Interviewer: The target is a bacterial putative Se/S carrier protein-like domain-containing protein: MNQGVVLFHTTTSALRAEKILQKIGLTVKLIPTPRELSSDCGIALRFQLTDREAVEKGLTEAGVDAEIHIMNSAG

The starting antibody Fv, with heavy (HC) and light (LC) chains each numbered sequentially, is: VH: EVKLEESGGGLVQPGGSMKLSCAASGFTFSDYAMNWVRQSPEKGLEWVAEIDNFGDPPAIYYAESVKERFTILRDDSKSSVYLQMNSLRAEDTGIYYCSRELFGASPNRFFYLDVWGAGTTVTVSS VL: DIQMTQSPTSLSASVGETVTITCRTSENIDNQLTWYQQKQGKSPQVLVYNTNNLEDGVPSRFSGSGSGTQYSLKINSLQPEDFGTYYCQHLKSVPWTFGGGTKLEIK

Co-folded model of the target and the binder:
Amino acid sequence: MNQGVVLFHTTTSALRAEKILQKIGLTVKLIPTPRELSSDCGIALRFQLTDREAVEKGLTEAGVDAEIHIMNSAG
Amino acid sequence: EVKLEESGGGLVQPGGSMKLSCAASGFTFSDYAMNWVRQSPEKGLEWVAEIDNFGDPPAIYYAESVKERFTILRDDSKSSVYLQMNSLRAEDTGIYYCSRELFGASPNRFFYLDVWGAGTTVTVSS
Amino acid sequence: DIQMTQSPTSLSASVGETVTITCRTSENIDNQLTWYQQKQGKSPQVLVYNTNNLEDGVPSRFSGSGSGTQYSLKINSLQPEDFGTYYCQHLKSVPWTFGGGTKLEIK
């Protein structure tokens, strides 16, 4: 409900995204890729939906190739 | 044996330009983001700029006071980071340090500047 | 930008005394605070990172504490080599601002 997930093609991209987003002050966490999604590397980054615009901007400015998904309340 | 050596400081007139260099040794330079921090008697320590260790181009951040006048660069083949300073002002006077950035682990990741050079002095005076 | 207010600005103390230096932040920094020591004519040296982790080689008489917006560096049983200037820095988000410093002088 309150969270989004970023998917990556490589573990290196996931680690870079974590560092970049944390440096601009965002609360993020690397997690195993959720079962309902798939990616090339099995590691995803979880973020708060209120930070979505900052996440998109930060990753785009850093040139990180990533896919952003919204984790809606399953219900 | 981990070492950072700054050079290139000196006296410069307001509006002038100067390029600082920082040579690294004793560690794998390409594994680390690098920072410039400056110090003056009146303002104390002031973070200036940061350049990430990967990406093309790498992520770069500047203090607002130097944005659009200073350019941070790195050359991993020379294990070096640089600071190109243009349109210098009296308030840019100070000792400029380069420093190595850690992005530590466990349980929460965090940054800190673990290795500092000895600094190079920049004096902007008419 | 996160403002850093460090106190006291200066402090006189005798060898053997215990002193505490404080750093207040304008917003929560989630314990992402580092303390540095700077001796006259030298560059800053890390003492304590992420609030309470002692850098390798730093004597155990130094300790850090705090959370949220209030942080402290404590120096037990001051030694002659402890006199100098101390700075805090937050590393929550760029710009990574420093406190104004605390000059610790021998009495």

Designer: The structures and binding effects here, however plausible, are only predictions.

Interviewer: HC F103, in CDR-H3, rests against target E18, K19 and Q22. LC Q32 grazes target Q22, and LC S93 contacts target I24. Is binding preserved with HC F103W and LC Q32K/S93Y?

Designer: Preserved and improved, the predictions say, so this becomes the reference. HC W103 keeps touching target E18 and K19 and hydrogen-bonds to Q22. LC Y93 covers target I24 and G25, while LC K32 makes no lasting contact. The larger rings may cover the helix better, though neither is tested alone.

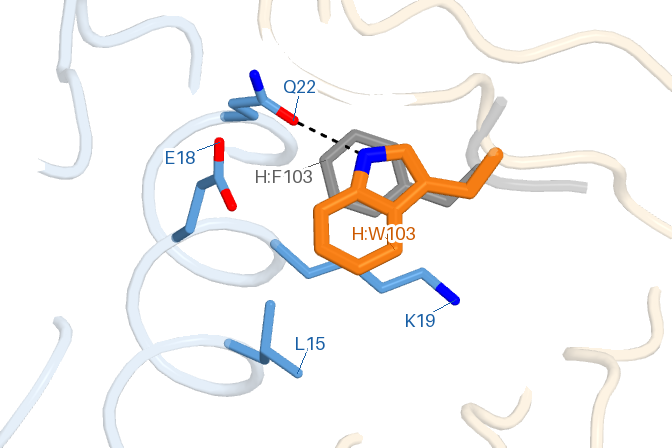
HC F103W beside target E18, K19 and Q22, with the old side chain gray, the new one orange and target residues blue. In every panel, a dashed line is a polar contact in that particular model; only those that persist from model to model count as bonds in the text.

Interviewer: In CDR-H2, HC D52 salt-bridges target K19, and HC F54 lies against target L15, R16 and K19. Does HC D52H/F54D/W103Y leave affinity intact?

Designer: No, predicted affinity drops sharply. No reliable bound structure emerges, so contacts cannot explain why.

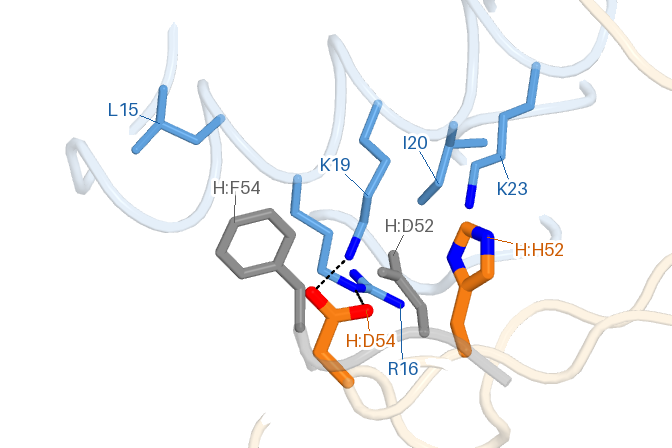
HC D52H/F54D with target R16, K19 and K23.

Interviewer: HC R109, in CDR-H3, salt-bridges target E18. Which direction does binding move if we replace it and that same phenylalanine, with HC F54D/R109N?

Designer: Upward in the predictions, giving a new reference. HC D54 salt-bridges target R16 and K19, HC N109 hydrogen-bonds to target Q22, and HC D52 now pairs with target K23. An acid probably suits this basic patch, though the two replacements share the credit.

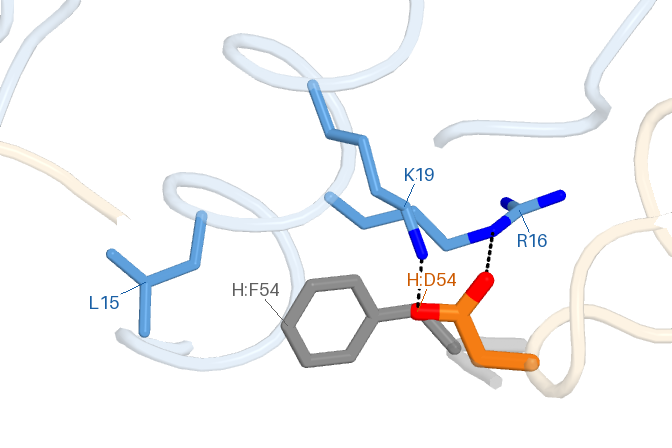
HC F54D with target L15, R16 and K19.

Interviewer: Besides those contacts of HC D54 and N109, HC S106 has a backbone hydrogen bond with target E18. Say we engineered in HC D54I/S106A/N109Y. Gain, loss, or no real change?

Designer: A large predicted loss, without a credible docked arrangement. Removing the acid may contribute, but that is inference.

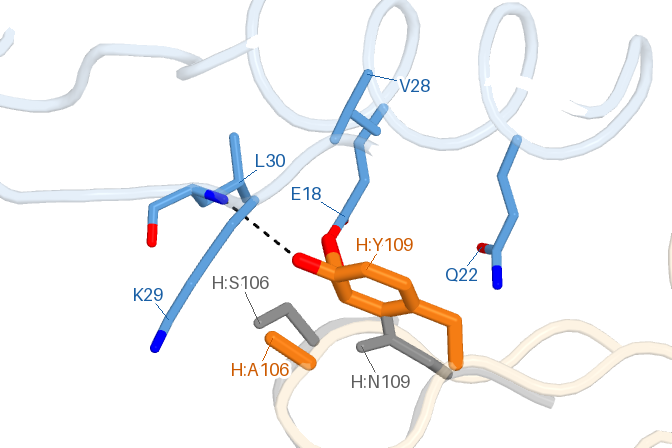
HC S106A/N109Y near target E18 and Q22.

Interviewer: HC G55 skims target R16, and LC Y93 sits against target G25. Is binding preserved with HC G55R and LC Y93F?

Designer: No, it's predicted to be reduced. LC F93 still touches target G25 and adds K23, but HC R55 puts positive charge beside target R16. Repulsion is a plausible cause.

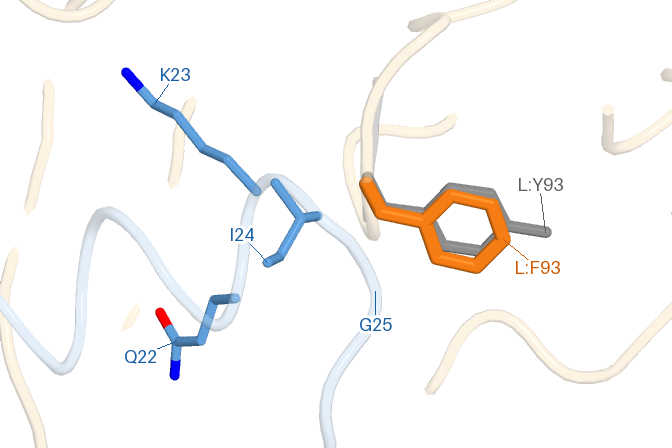
LC Y93F with target K23, I24 and G25.

Interviewer: HC F111, in CDR-H3, leans on target K19 and K23, while HC D52 and D54 hold their salt bridges. Does HC D52N/D54F/F111Y leave affinity intact?

Designer: No, computed affinity falls steeply, and the complex is too uncertain to read. Removing two acids facing a basic surface is the likely problem.

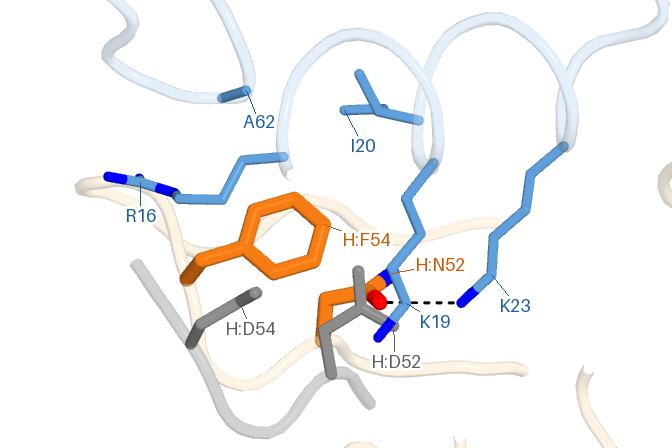
HC D52N/D54F with target R16, K19 and K23.

Interviewer: HC W103 now touches target L15 and K19, and LC V94 hydrogen-bonds to target K23, backbone to backbone. Where does binding move with HC D54F/W103F and LC V94N?

Designer: Far downward, by prediction. HC F54 contacts target R16 and I20 but cannot form salt bridges, and HC F103 loses target L15. LC N94 keeps the backbone bond. Nonpolar contact apparently fails to repay the lost charge pairing.

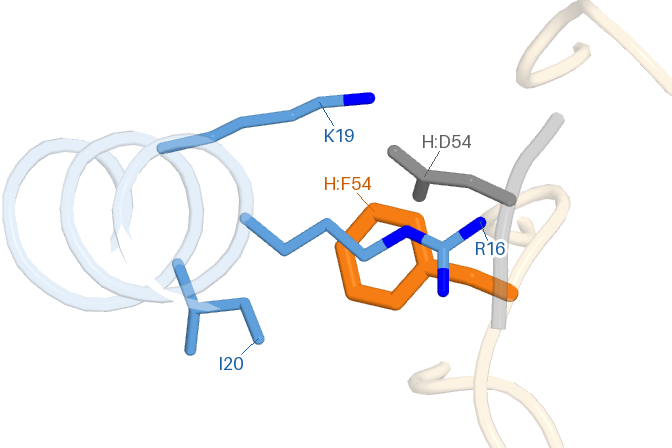
HC D54F with target R16, K19 and I20.

Interviewer: Take HC G55, at the edge of target R16, and HC F111, against target K19 and K23. Gain, loss, or no real change with HC G55I/F111L?

Designer: A predicted loss. HC I55 presses on target R16, whose salt bridge with HC D54 disappears, and HC L111 reaches only target K23. Added bulk at HC 55 may disturb the neighboring charge pair, or the missing ring may matter.

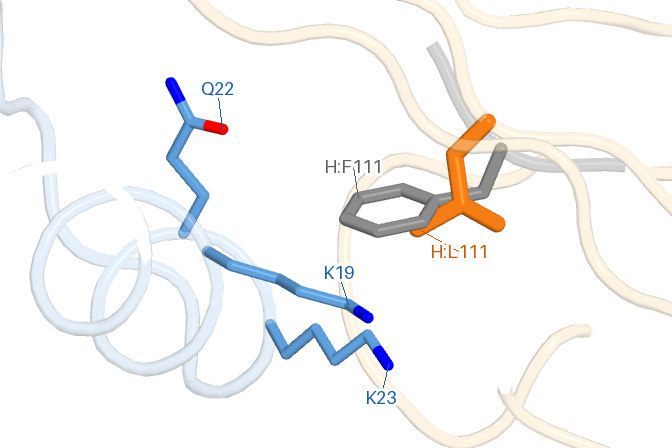
HC F111L with target K19, Q22 and K23.

Interviewer: HC P57, in CDR-H2, just brushes target R16. Is binding preserved if we replace it along with HC S106, bonded to target E18, and HC F111, using HC P57W/S106L/F111V?

Designer: No, it's greatly reduced in the model. HC W57 gains a backbone hydrogen bond with target R16 and touches G63, but HC L106 and V111 make no stable contact. Valine is probably too short to reach the target's lysines.

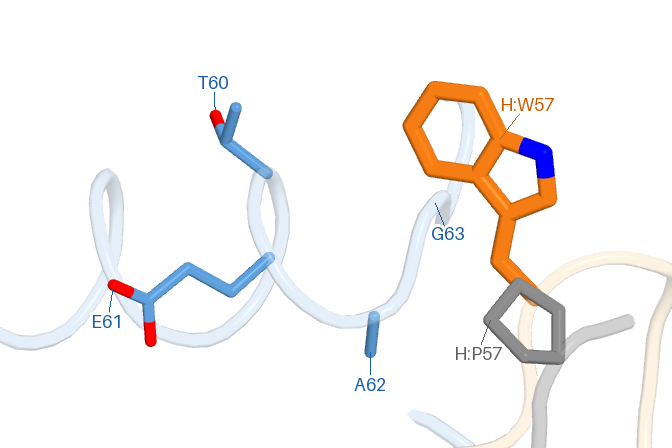
HC P57W near target E61, A62 and G63.

Interviewer: HC D52 pairs with target K23, HC G55 borders R16, and HC W103 touches L15 and K19. Does HC D52Q/G55R/W103Y leave affinity intact?

Designer: No, expected affinity drops substantially. HC Q52 trades the salt bridge for a hydrogen bond to target K19, and HC Y103 bonds to target E18 but loses L15. HC R55 bonds to the backbone of target E61 and A62, yet again sits near R16. The less favorable charges probably outweigh the added bonds.

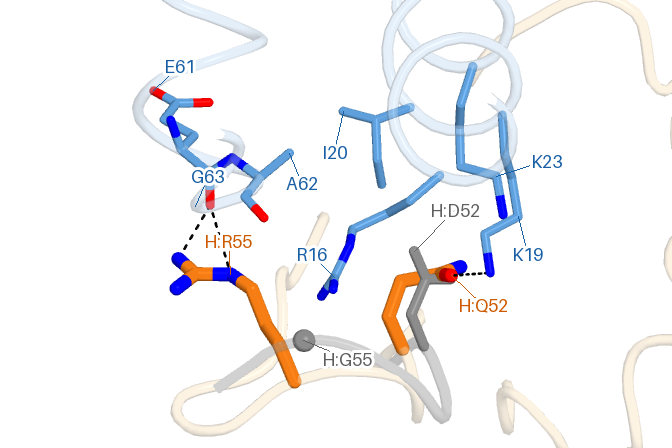
HC D52Q/G55R with target R16, K19, E61 and A62.

Interviewer: HC N109 bonds to target Q22, LC K92 grazes that residue, and LC V94 holds the backbone of target K23. Which way does binding move with HC N109Q and LC K92Y/V94I?

Designer: Nowhere; the prediction stays flat, and the reference stands. HC Q109 bonds to target E18 and the V28 backbone, LC I94 keeps its bond and adds contact with K23, and LC Y92 stays peripheral. Extra contacts don't necessarily raise predicted affinity.

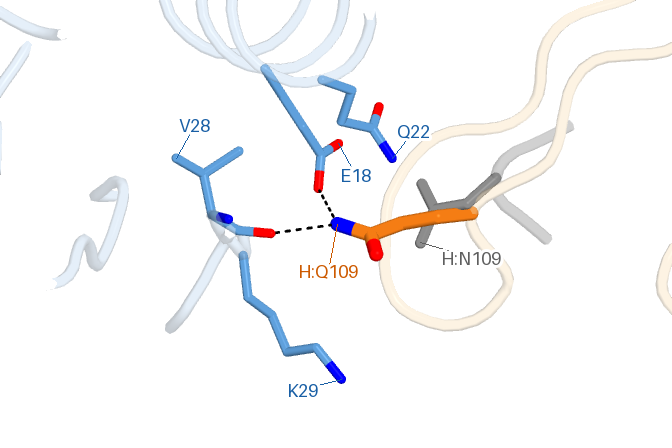
HC N109Q with target E18, Q22 and V28.

Interviewer: HC W103 covers target L15 and K19, HC N109 bonds to Q22, and LC Y93 meets G25. Say we engineered in HC W103F/N109S and LC Y93S. Gain, loss, or no real change?

Designer: A computed loss. HC S109 keeps the bond, but HC F103 loses target L15, and LC S93 only skims the helix end. The smaller side chains probably cover too little.

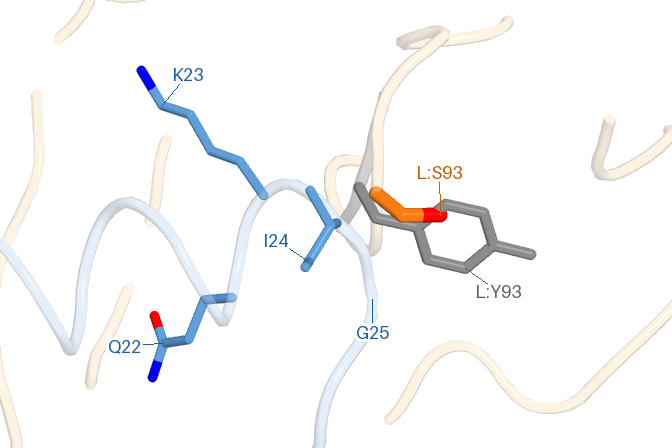
LC Y93S with target Q22, K23, I24 and G25.

Interviewer: HC P57 and LC K92 lightly touch target R16 and Q22 respectively, and HC F111 lies on target K19 and K23. Is binding preserved with HC P57K/F111Y and LC K92H?

Designer: Preserved and improved, according to the model, making this the reference. HC K57 forms a backbone hydrogen bond with target R16 and contacts A62. HC Y111 stays on target K23, LC H92 remains marginal, and HC A59 now meets target I20. Replacing proline may let CDR-H2 settle closer, although tryptophan made that backbone bond in a design that fared poorly, so the cause is uncertain.

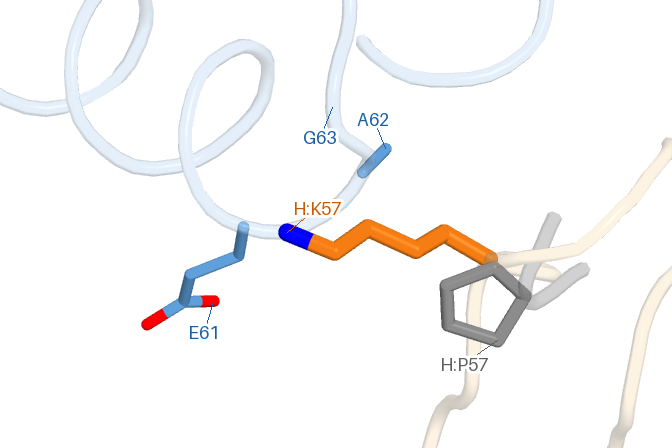
HC P57K near target E61, A62 and G63.

Interviewer: HC N108 and L113, both in CDR-H3, have no persistent target contact. Does HC N108G/L113F leave affinity intact?

Designer: Yes, predicted affinity is intact but no better, so the reference stays. Neither new residue engages the target, which probably explains it.

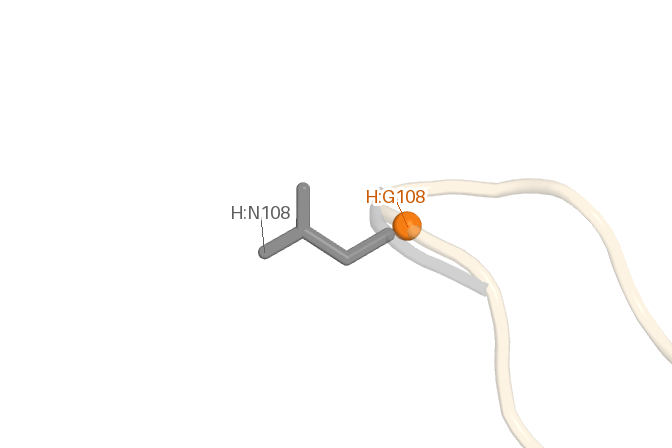
HC N108G, with no target residue close enough to draw.

Interviewer: HC A105 and F110 also lack sustained contact. Which direction does binding move with HC A105S/F110Y/L113F?

Designer: It stays level in the predictions. None of the three engages the target, so the added hydroxyls apparently find no partner there.

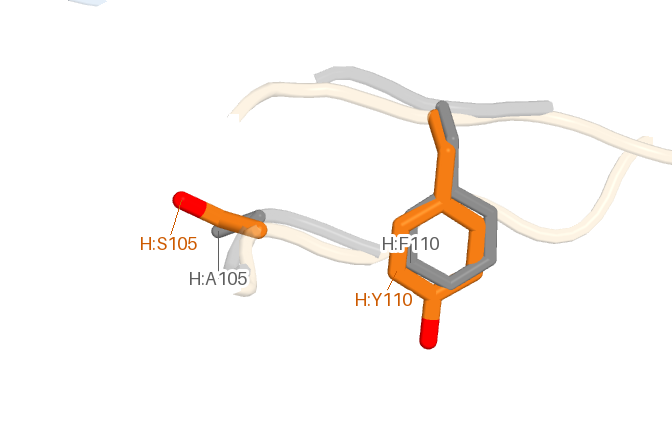
HC A105S/F110Y, with no target residue close enough to draw.

Interviewer: Which design is best overall?

Designer: The one carrying HC F54D/P57K/F103W/R109N/F111Y and LC Q32K/K92H/S93Y. It is predicted to bind far better than the start, with moderate confidence in the interface: VH: EVKLEESGGGLVQPGGSMKLSCAASGFTFSDYAMNWVRQSPEKGLEWVAEIDNDGDKPAIYYAESVKERFTILRDDSKSSVYLQMNSLRAEDTGIYYCSRELWGASPNNFYYLDVWGAGTTVTVSS VL: DIQMTQSPTSLSASVGETVTITCRTSENIDNKLTWYQQKQGKSPQVLVYNTNNLEDGVPSRFSGSGSGTQYSLKINSLQPEDFGTYYCQHLHYVPWTFGGGTKLEIK

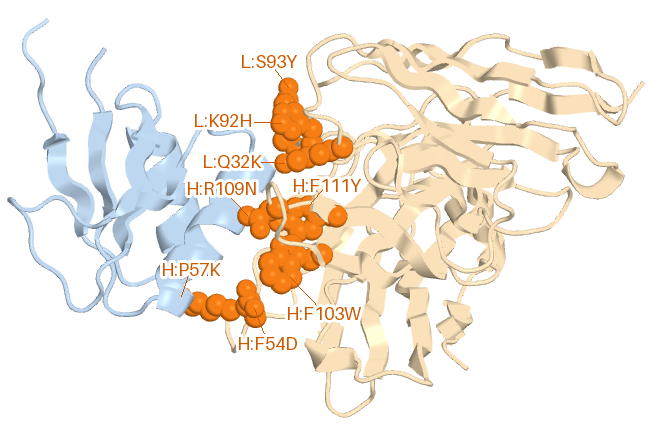
The final complex, with the target pale blue, the binder pale orange and changed side chains as orange spheres.

Interviewer: What does this target want from a binder?

Designer: The predictions favor acids and aromatic rings facing the basic helix that carries target R16, K19 and K23. Target K23 is central: HC E50 and E101 salt-bridge it, HC Y61, HC Y111 and LC W96 surround it, and LC V94 bonds to its backbone.

They also favor large rings at HC 103, against target K19, and LC 93, against G25, plus an amide at HC 109 for target E18 and Q22. Lysine at HC 57 fits beside target A62, while the tested noncontacting CDR-H3 positions tolerate change.

Keep aspartate at HC 52 and 54. Every design removing either fares much worse, though other replacements always come along and their salt bridges are absent from the final model. Avoid bulk or positive charge at HC 55, next to target R16, and aliphatic side chains at HC 111.